Biochemist: The target is a DUF4377 domain-containing protein from Winogradskyella, possibly a single domain of it. Its sequence: MKALFIAIFVGFSLLQEPEVFTLEATFIEYEDETFYFEDKDEKQYAFSSQNEVSKNQFDLTKGDFANKKFKIKYVVETEMDDDDEEYEVFKIISLELLK

The starting design, a 79-residue minibinder: NIIEQIIEIIETIVENIIIAIELNEIAFDRIQEIFDGNPGLSEEQREALEILQRNVLKSIVKLGRLKRALRKIQKELRQ

Backbone model:
């Protein structure tokens, strides 16, 4: 019984897809390995990285995207530090330029 | 020993960083509440609050990175 419940729980966890969030916001700047955005309500957002797909769409580390409005798709992933403490990483996975 | 003393100093710094992050998160939220509750702010006032909120967010990000860097140093000292 116990082994069956553990196997089911582990199997269910492996089948779950990460939740994808959507945000419309203006790109402000890339500073100190962080991407800063502002939405229509002036709320500030910080993203830690772009995946390969979003870099191929718009590489925000290069060029002149400051003050451009995007539809952003992102995921929140958990990483571990060197003391086994969890922290959240916000990763851009898709960008669509809005006008 | 000196190594153990250094580890304890880092732990104190990390504890203070955690408190600073929490206080900055509160400040971030209070600035957002000012935006949400005051549609009549001037353009100058809005720009100042946007800059302030962005700098508060930058502080949170930098403090988090410092905390993780200090934990790495502690791990290296314990080897």
């Amino acid at each position: 019984m116990k082994a069956l419940f553990i196997a089911i729980f582990v199997g269910f966890s492996l089948l779950q897809e990460p939740e994808v969030f959507t945000l419309e916001a203006t790109f402000i700047e890339y500073e100190d390995e962080t991407f800063y955005f502002e939405d229509k309500d002036e709320k500030q957002y910080a993203f830690s990285s772009q995946n390969e797909v979003s870099k191929n769409q718009f590489d925000l580390t290069k060029g002149d995207f400051a003050n451009k409005k995007f539809k952003i798709k992102y995921v929140v992933e958990t990483e571990m530090d060197d003391d086994d403490e969890e922290y959240e990483v916000f990763k851009i996975i898709s960008l669509e330029l809005l006008k | 020993n000196i190594i153990e003393q250094i580890i304890e100093i880092i732990e104190t710094i990390v504890e203070n960083i955690i408190i600073a992050i929490e206080l900055n998160e509160i400040a971030f939220d209070r600035i957002q509440e000012i935006f949400d509750g005051n549609p009549g702010l001037s353009e100058e006032q809005r720009e100042a609050l946007e800059i302030l909120q962005r700098n508060v967010l930058k502080s949170i990000v930098k403090l988090g990175r410092l905390k993780r860097a200090l934990r790495k140093i502690q791990k290296e000292l314990r080897q």

What is the site like?

Structural biologist: It is an acidic surface of strands and loops. The target's strands present E29, E31, E38, E42 and E85 alongside K43, Q44, Y36 and Y87, and its loops add D32, D82 and D83. The binder meets it with two helices. All structures and binding effects here are computed predictions, not experimental findings.

Biochemist: What does K58Y do, in the binder's second helix?

Structural biologist: Predicted binding is much weaker. K58 forms salt bridges with target E29 and E31 and rests against Y36. Tyrosine is bulkier and uncharged, so it probably suits that acidic patch poorly. The mutant has no reliable modelled pose, and the starting design remains the reference, our running best.

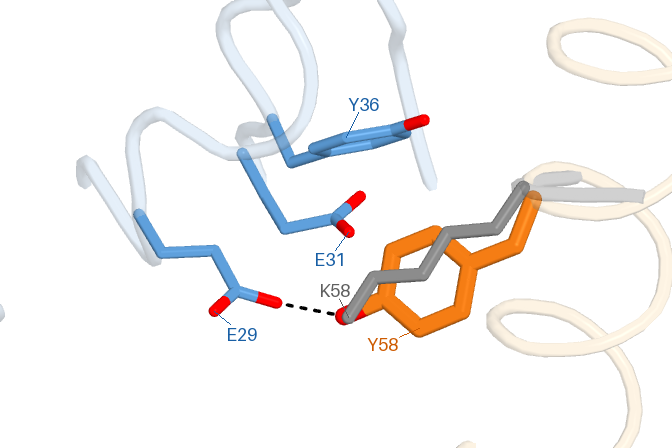
K58Y with target E29, E31 and Y36; close-ups show the old side chain in gray, the new one in orange and target residues in blue. Dashes in these pictures mark polar contacts in a single prediction; a bond that most other predictions lack is treated as absent in the text.

Biochemist: How about F35W/R54I?

Structural biologist: Binding is predicted to be weaker. In the first helix, W35 keeps phenylalanine's contact with target E42 and adds a hydrogen bond to the D41 backbone. In the second, I54 lies against target Y36 and Q44 but gives up arginine's salt bridge to E38. Binder R46 also loses its bridge to target E42. Lost charge pairing is a plausible cause, though neither substitution is isolated.

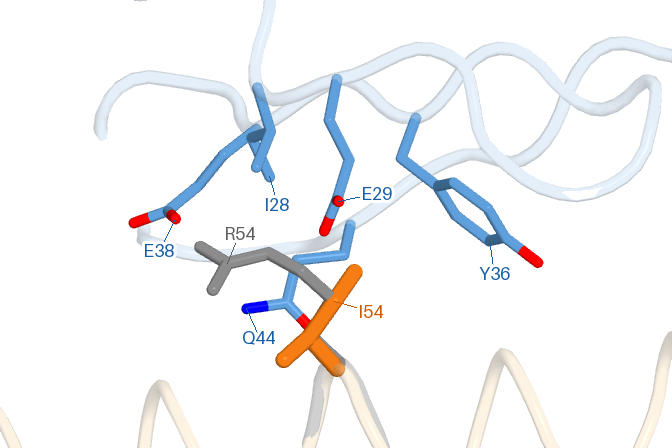
R54I with target I28, E29, Y36, E38 and Q44.

Biochemist: And F28S/K58S?

Structural biologist: That mutant has far weaker predicted binding. Serine is too small to replace the ring of F28, which lies against target K43 and Q44, and lacks the reach and charge of K58. No dependable pose emerges, and either loss could be responsible.

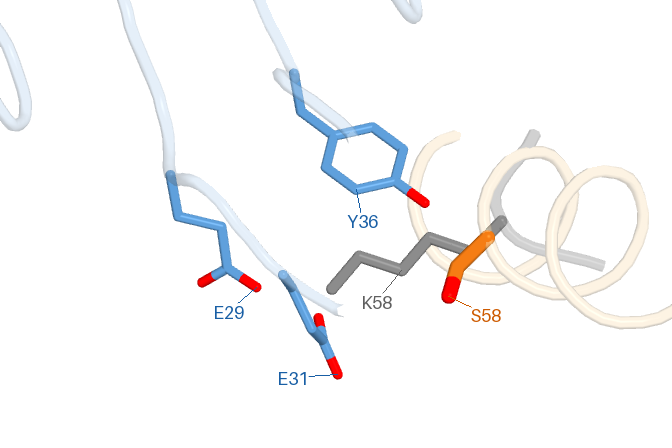
K58S with target E29, E31 and Y36.

Biochemist: What happens with Q32P/K72P?

Structural biologist: Predicted binding weakens. Binder position 32 loses its contact with target K43, while P72 still touches target D82. Elsewhere, binder K67 and K75 lose salt bridges to target D81 and D82. Proline cannot donate a backbone hydrogen bond, so placing one in each helix may distort the binding face.

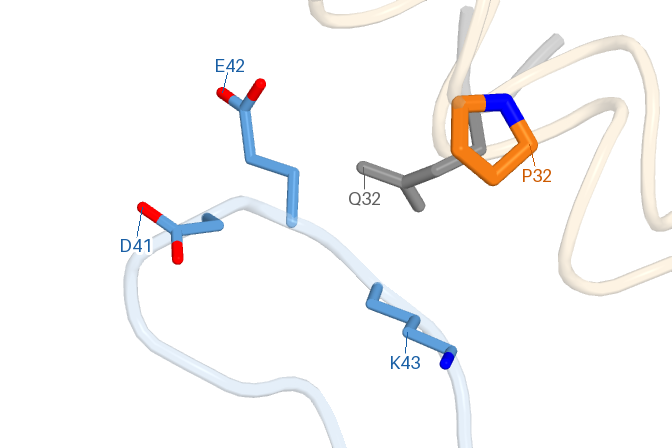
Q32P with target D41, E42 and K43.

Biochemist: What about F28W alone?

Structural biologist: It also gives weaker predicted binding. Tryptophan stays against target K43 but loses phenylalanine's contact with Q44. The larger ring apparently fits this spot less well.

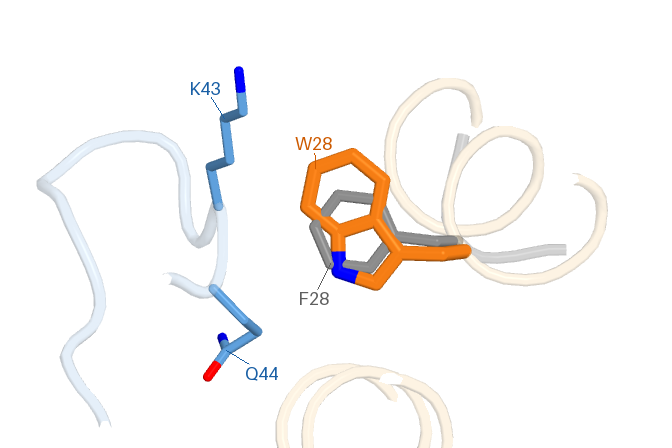
F28W with target K43 and Q44.

Biochemist: And F28L/R68Q?

Structural biologist: Predicted binding is much weaker. Leucine removes the flat ring beside target K43 and Q44, and glutamine replaces a long, positive side chain lying against target D81 and Y87. With no trustworthy pose for the mutant, I cannot separate their effects.

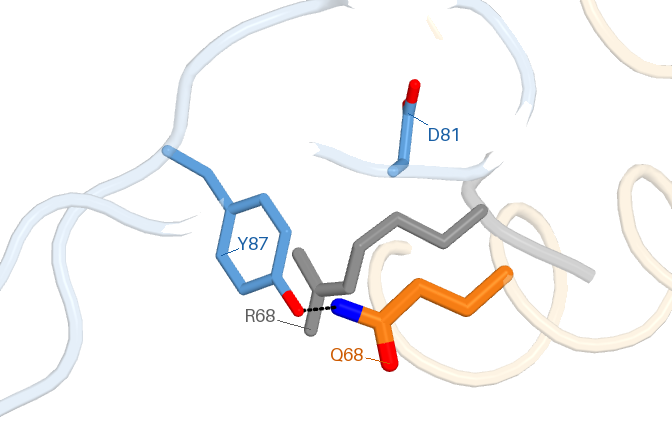
R68Q with target D81 and Y87.

Biochemist: What does E50R do?

Structural biologist: It makes predicted binding stronger. Binder E50, in the second helix, sits against target E38 and E42, crowding negative charges together. Arginine touches the same residues and forms salt bridges with them, so likely repulsion becomes attraction. This mutant becomes the reference.

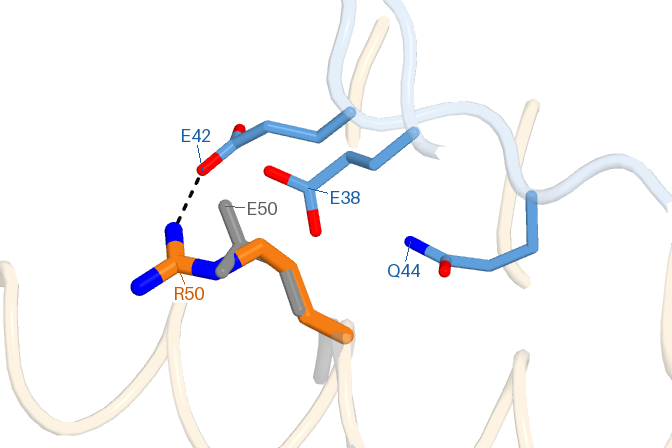
E50R with target E38, E42 and Q44.

Biochemist: From there, what about R50N?

Structural biologist: Predicted binding is weaker than for the reference. Asparagine hydrogen-bonds to target E38, but the salt bridges disappear, as does binder Q53's hydrogen bond to the target Q44 backbone. A short, neutral side chain seems a poor substitute for a long, positive one here, so R50 stays.

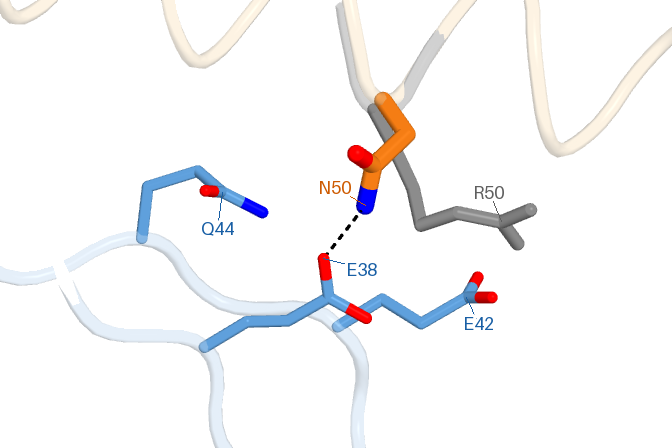
R50N with target E38, E42 and Q44.

Biochemist: How does F28W/V61Q fare?

Structural biologist: Much weaker binding is predicted. W28 touches target K43 and hydrogen-bonds to the Q44 backbone, but loses phenylalanine's packing against M1 and Q44. V61 only grazes target T34, Y36 and A46, whereas Q61 presses against Y36 and A46. Binder Q53 again loses its hydrogen bond. F28W alone is unfavorable in the starting design, so glutamine may add to the cost, but the backgrounds differ.

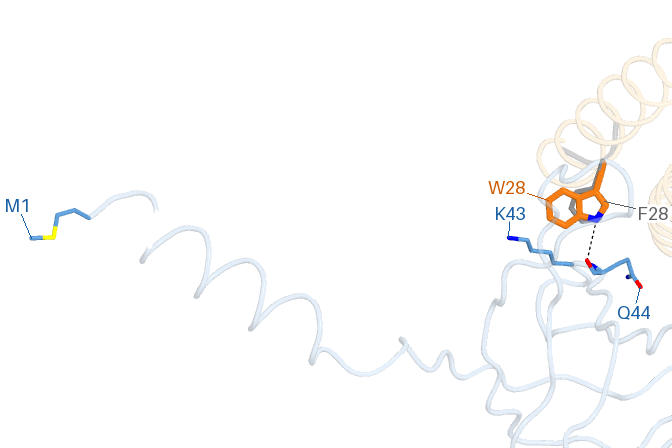
F28W with target M1, K43 and Q44.

Biochemist: And K58F/R71E?

Structural biologist: Predicted binding is far weaker. Phenylalanine removes the charge facing target E29 and E31. Farther along the second helix, R71 pairs with target D83 and E85, which would probably repel glutamate. The pose is too uncertain to read new contacts, but every mutant so far that replaces K58 shares this outcome.

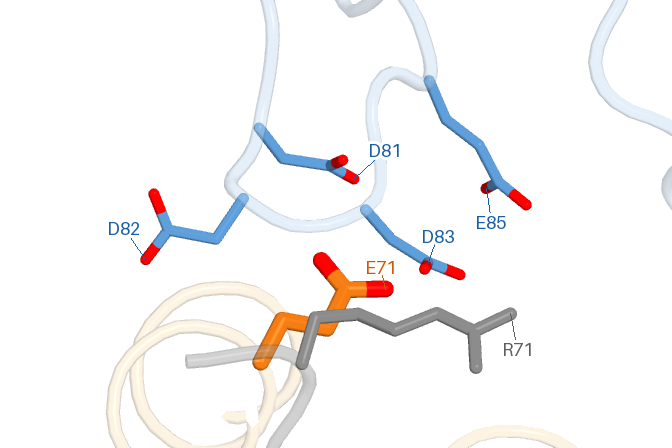
R71E with target D81, D82, D83 and E85.

Biochemist: What about D29G?

Structural biologist: Predicted binding is essentially unchanged. Binder D29, in the first helix, only brushes target M1, and glycine makes no lasting contact, so there seems little to lose. The reference keeps D29.

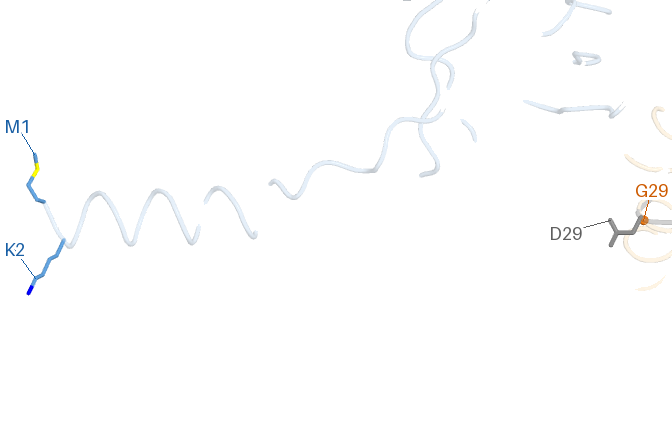
D29G with target M1 and K2.

Biochemist: And R78K?

Structural biologist: It leaves predicted binding about the same. R78, near the binder's C terminus, hardly reaches target D83. Lysine preserves the charge without a persistent contact, and is not carried forward.

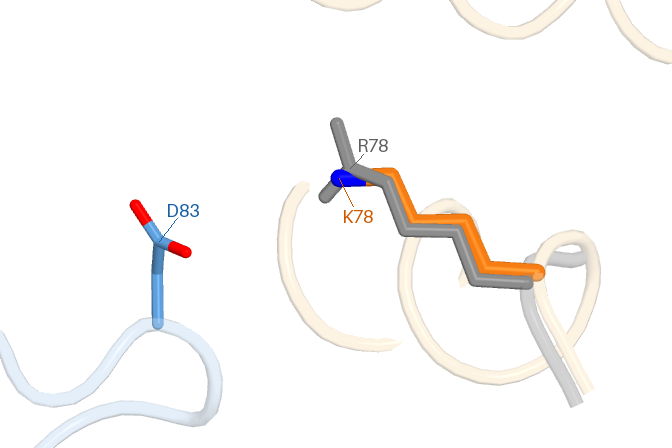
R78K with target D83.

Biochemist: What does R50K/R65L do?

Structural biologist: Predicted binding becomes much weaker. K50 retains the salt bridges to target E38 and E42. R65, however, pairs with target D32 and hydrogen-bonds to T34 and the backbone of D32 and E33, while leucine merely skims D32. Binder K62 gains a bridge to target E31, but binder Q32 and Q53 lose hydrogen bonds to the target backbone. R65L is the likelier cause, though it is not isolated.

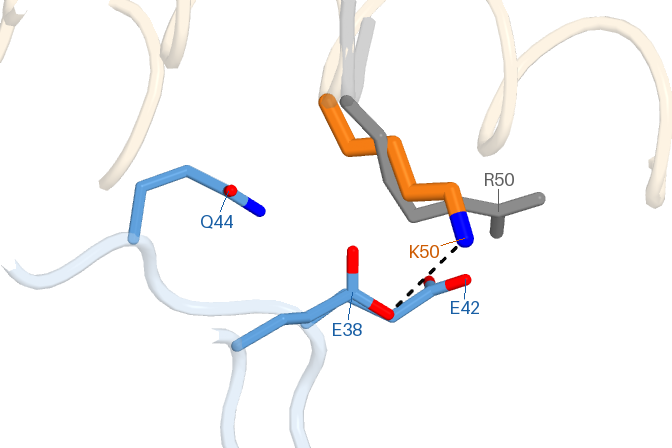
R50K with target E38, E42 and Q44.

Biochemist: How about E22K?

Structural biologist: There is no real change in predicted binding. Neither side chain at this first-helix position has a stable target contact. Positive charge apparently needs an acidic partner within reach to help. The reference stays as it is.

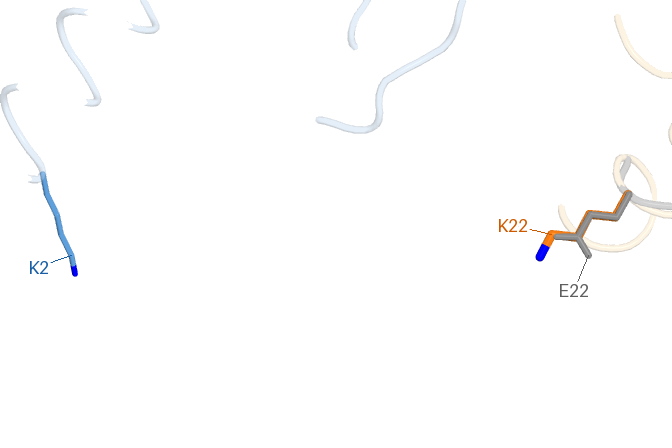
E22K with target K2.

Biochemist: And F35L/R71H?

Structural biologist: Stronger binding is predicted. L35 keeps the contact with target E42 using a smaller side chain. H71 gives up arginine's salt bridges to target D83 and E85 but still lies against those residues, and it now touches and hydrogen-bonds to D81. Binder R78 gains a bridge to target D83, while binder K67 loses its bridge to target D81. Histidine may fit this acidic stretch more snugly, but the credit belongs to the pair. Both substitutions join E50R in the reference.

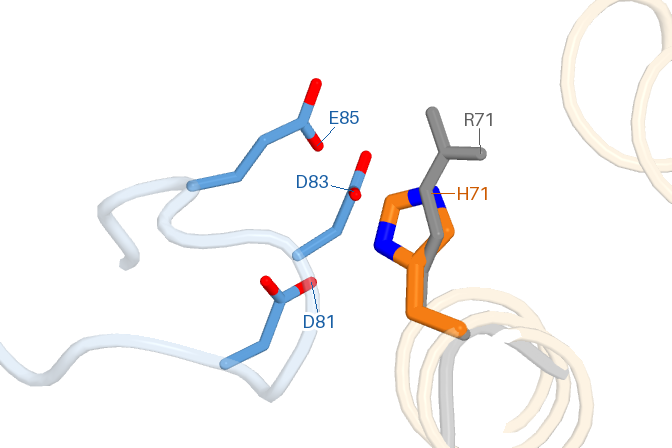
R71H with target D81, D83 and E85.

Biochemist: What happens with R65K/K72H?

Structural biologist: Predicted binding stays about level. K65 keeps the salt bridge and backbone hydrogen bond to target D32 but loses the bond to T34. H72 remains against target D82 and adds a hydrogen bond, and binder K62 gains a bridge to target E31. The gains and loss may offset each other, and neither substitution is kept.

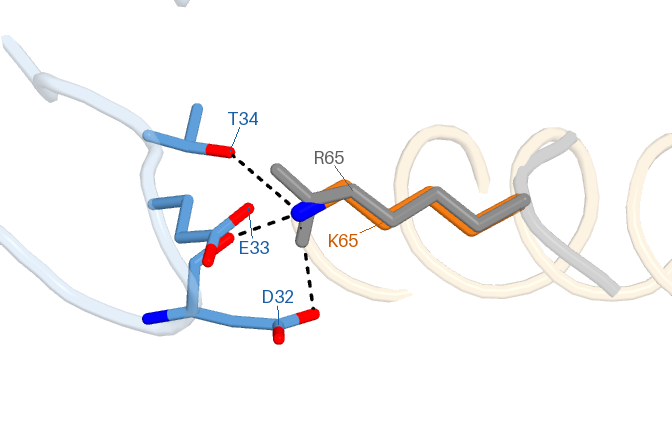
R65K with target D32, E33 and T34.

Biochemist: Which design is best overall?

Structural biologist: The one carrying F35L/E50R/R71H, which has a confidently modelled interface and much stronger predicted binding than the start. Its sequence: NIIEQIIEIIETIVENIIIAIELNEIAFDRIQEILDGNPGLSEEQREALRILQRNVLKSIVKLGRLKRALHKIQKELRQ

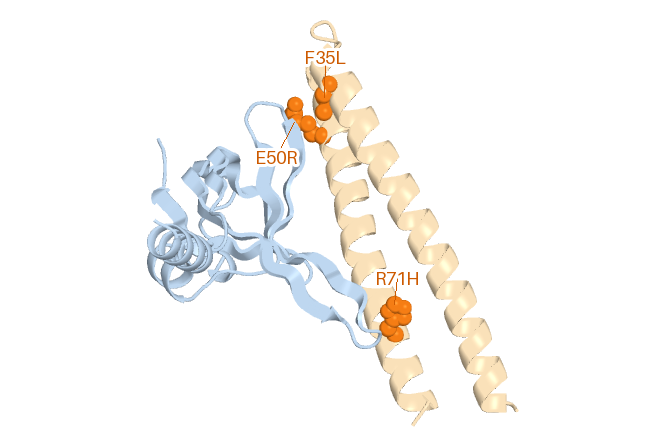
The final complex, with the target in pale blue, the binder in pale orange and side chains that differ from the start as orange spheres.

Biochemist: What does this target want from a binder?

Structural biologist: The predictions favor long, positive side chains placed directly against its acids. The clearest cases are binder R50, facing target E38 and E42, and K58, facing target E29 and E31. Paired substitutions also suggest keeping binder R54 beside target E38, arginine or lysine at binder position 65 beside target D32, and binder R68 against target D81 and Y87.

For packing, they favor phenylalanine at binder position 28, against target K43 and Q44. Binder L57 lies across target Y36 and Q44 to A46, though no mutant probes it. Leucine at 35 and histidine at 71 are favored together, so a salt bridge is not needed at every acidic contact.

They argue against acidic side chains facing the target's acids, neutral replacements at binder positions 50 and 58, tryptophan at 28, and prolines within the helices. The substitutions at peripheral binder positions 22, 29 and 78 make little predicted difference.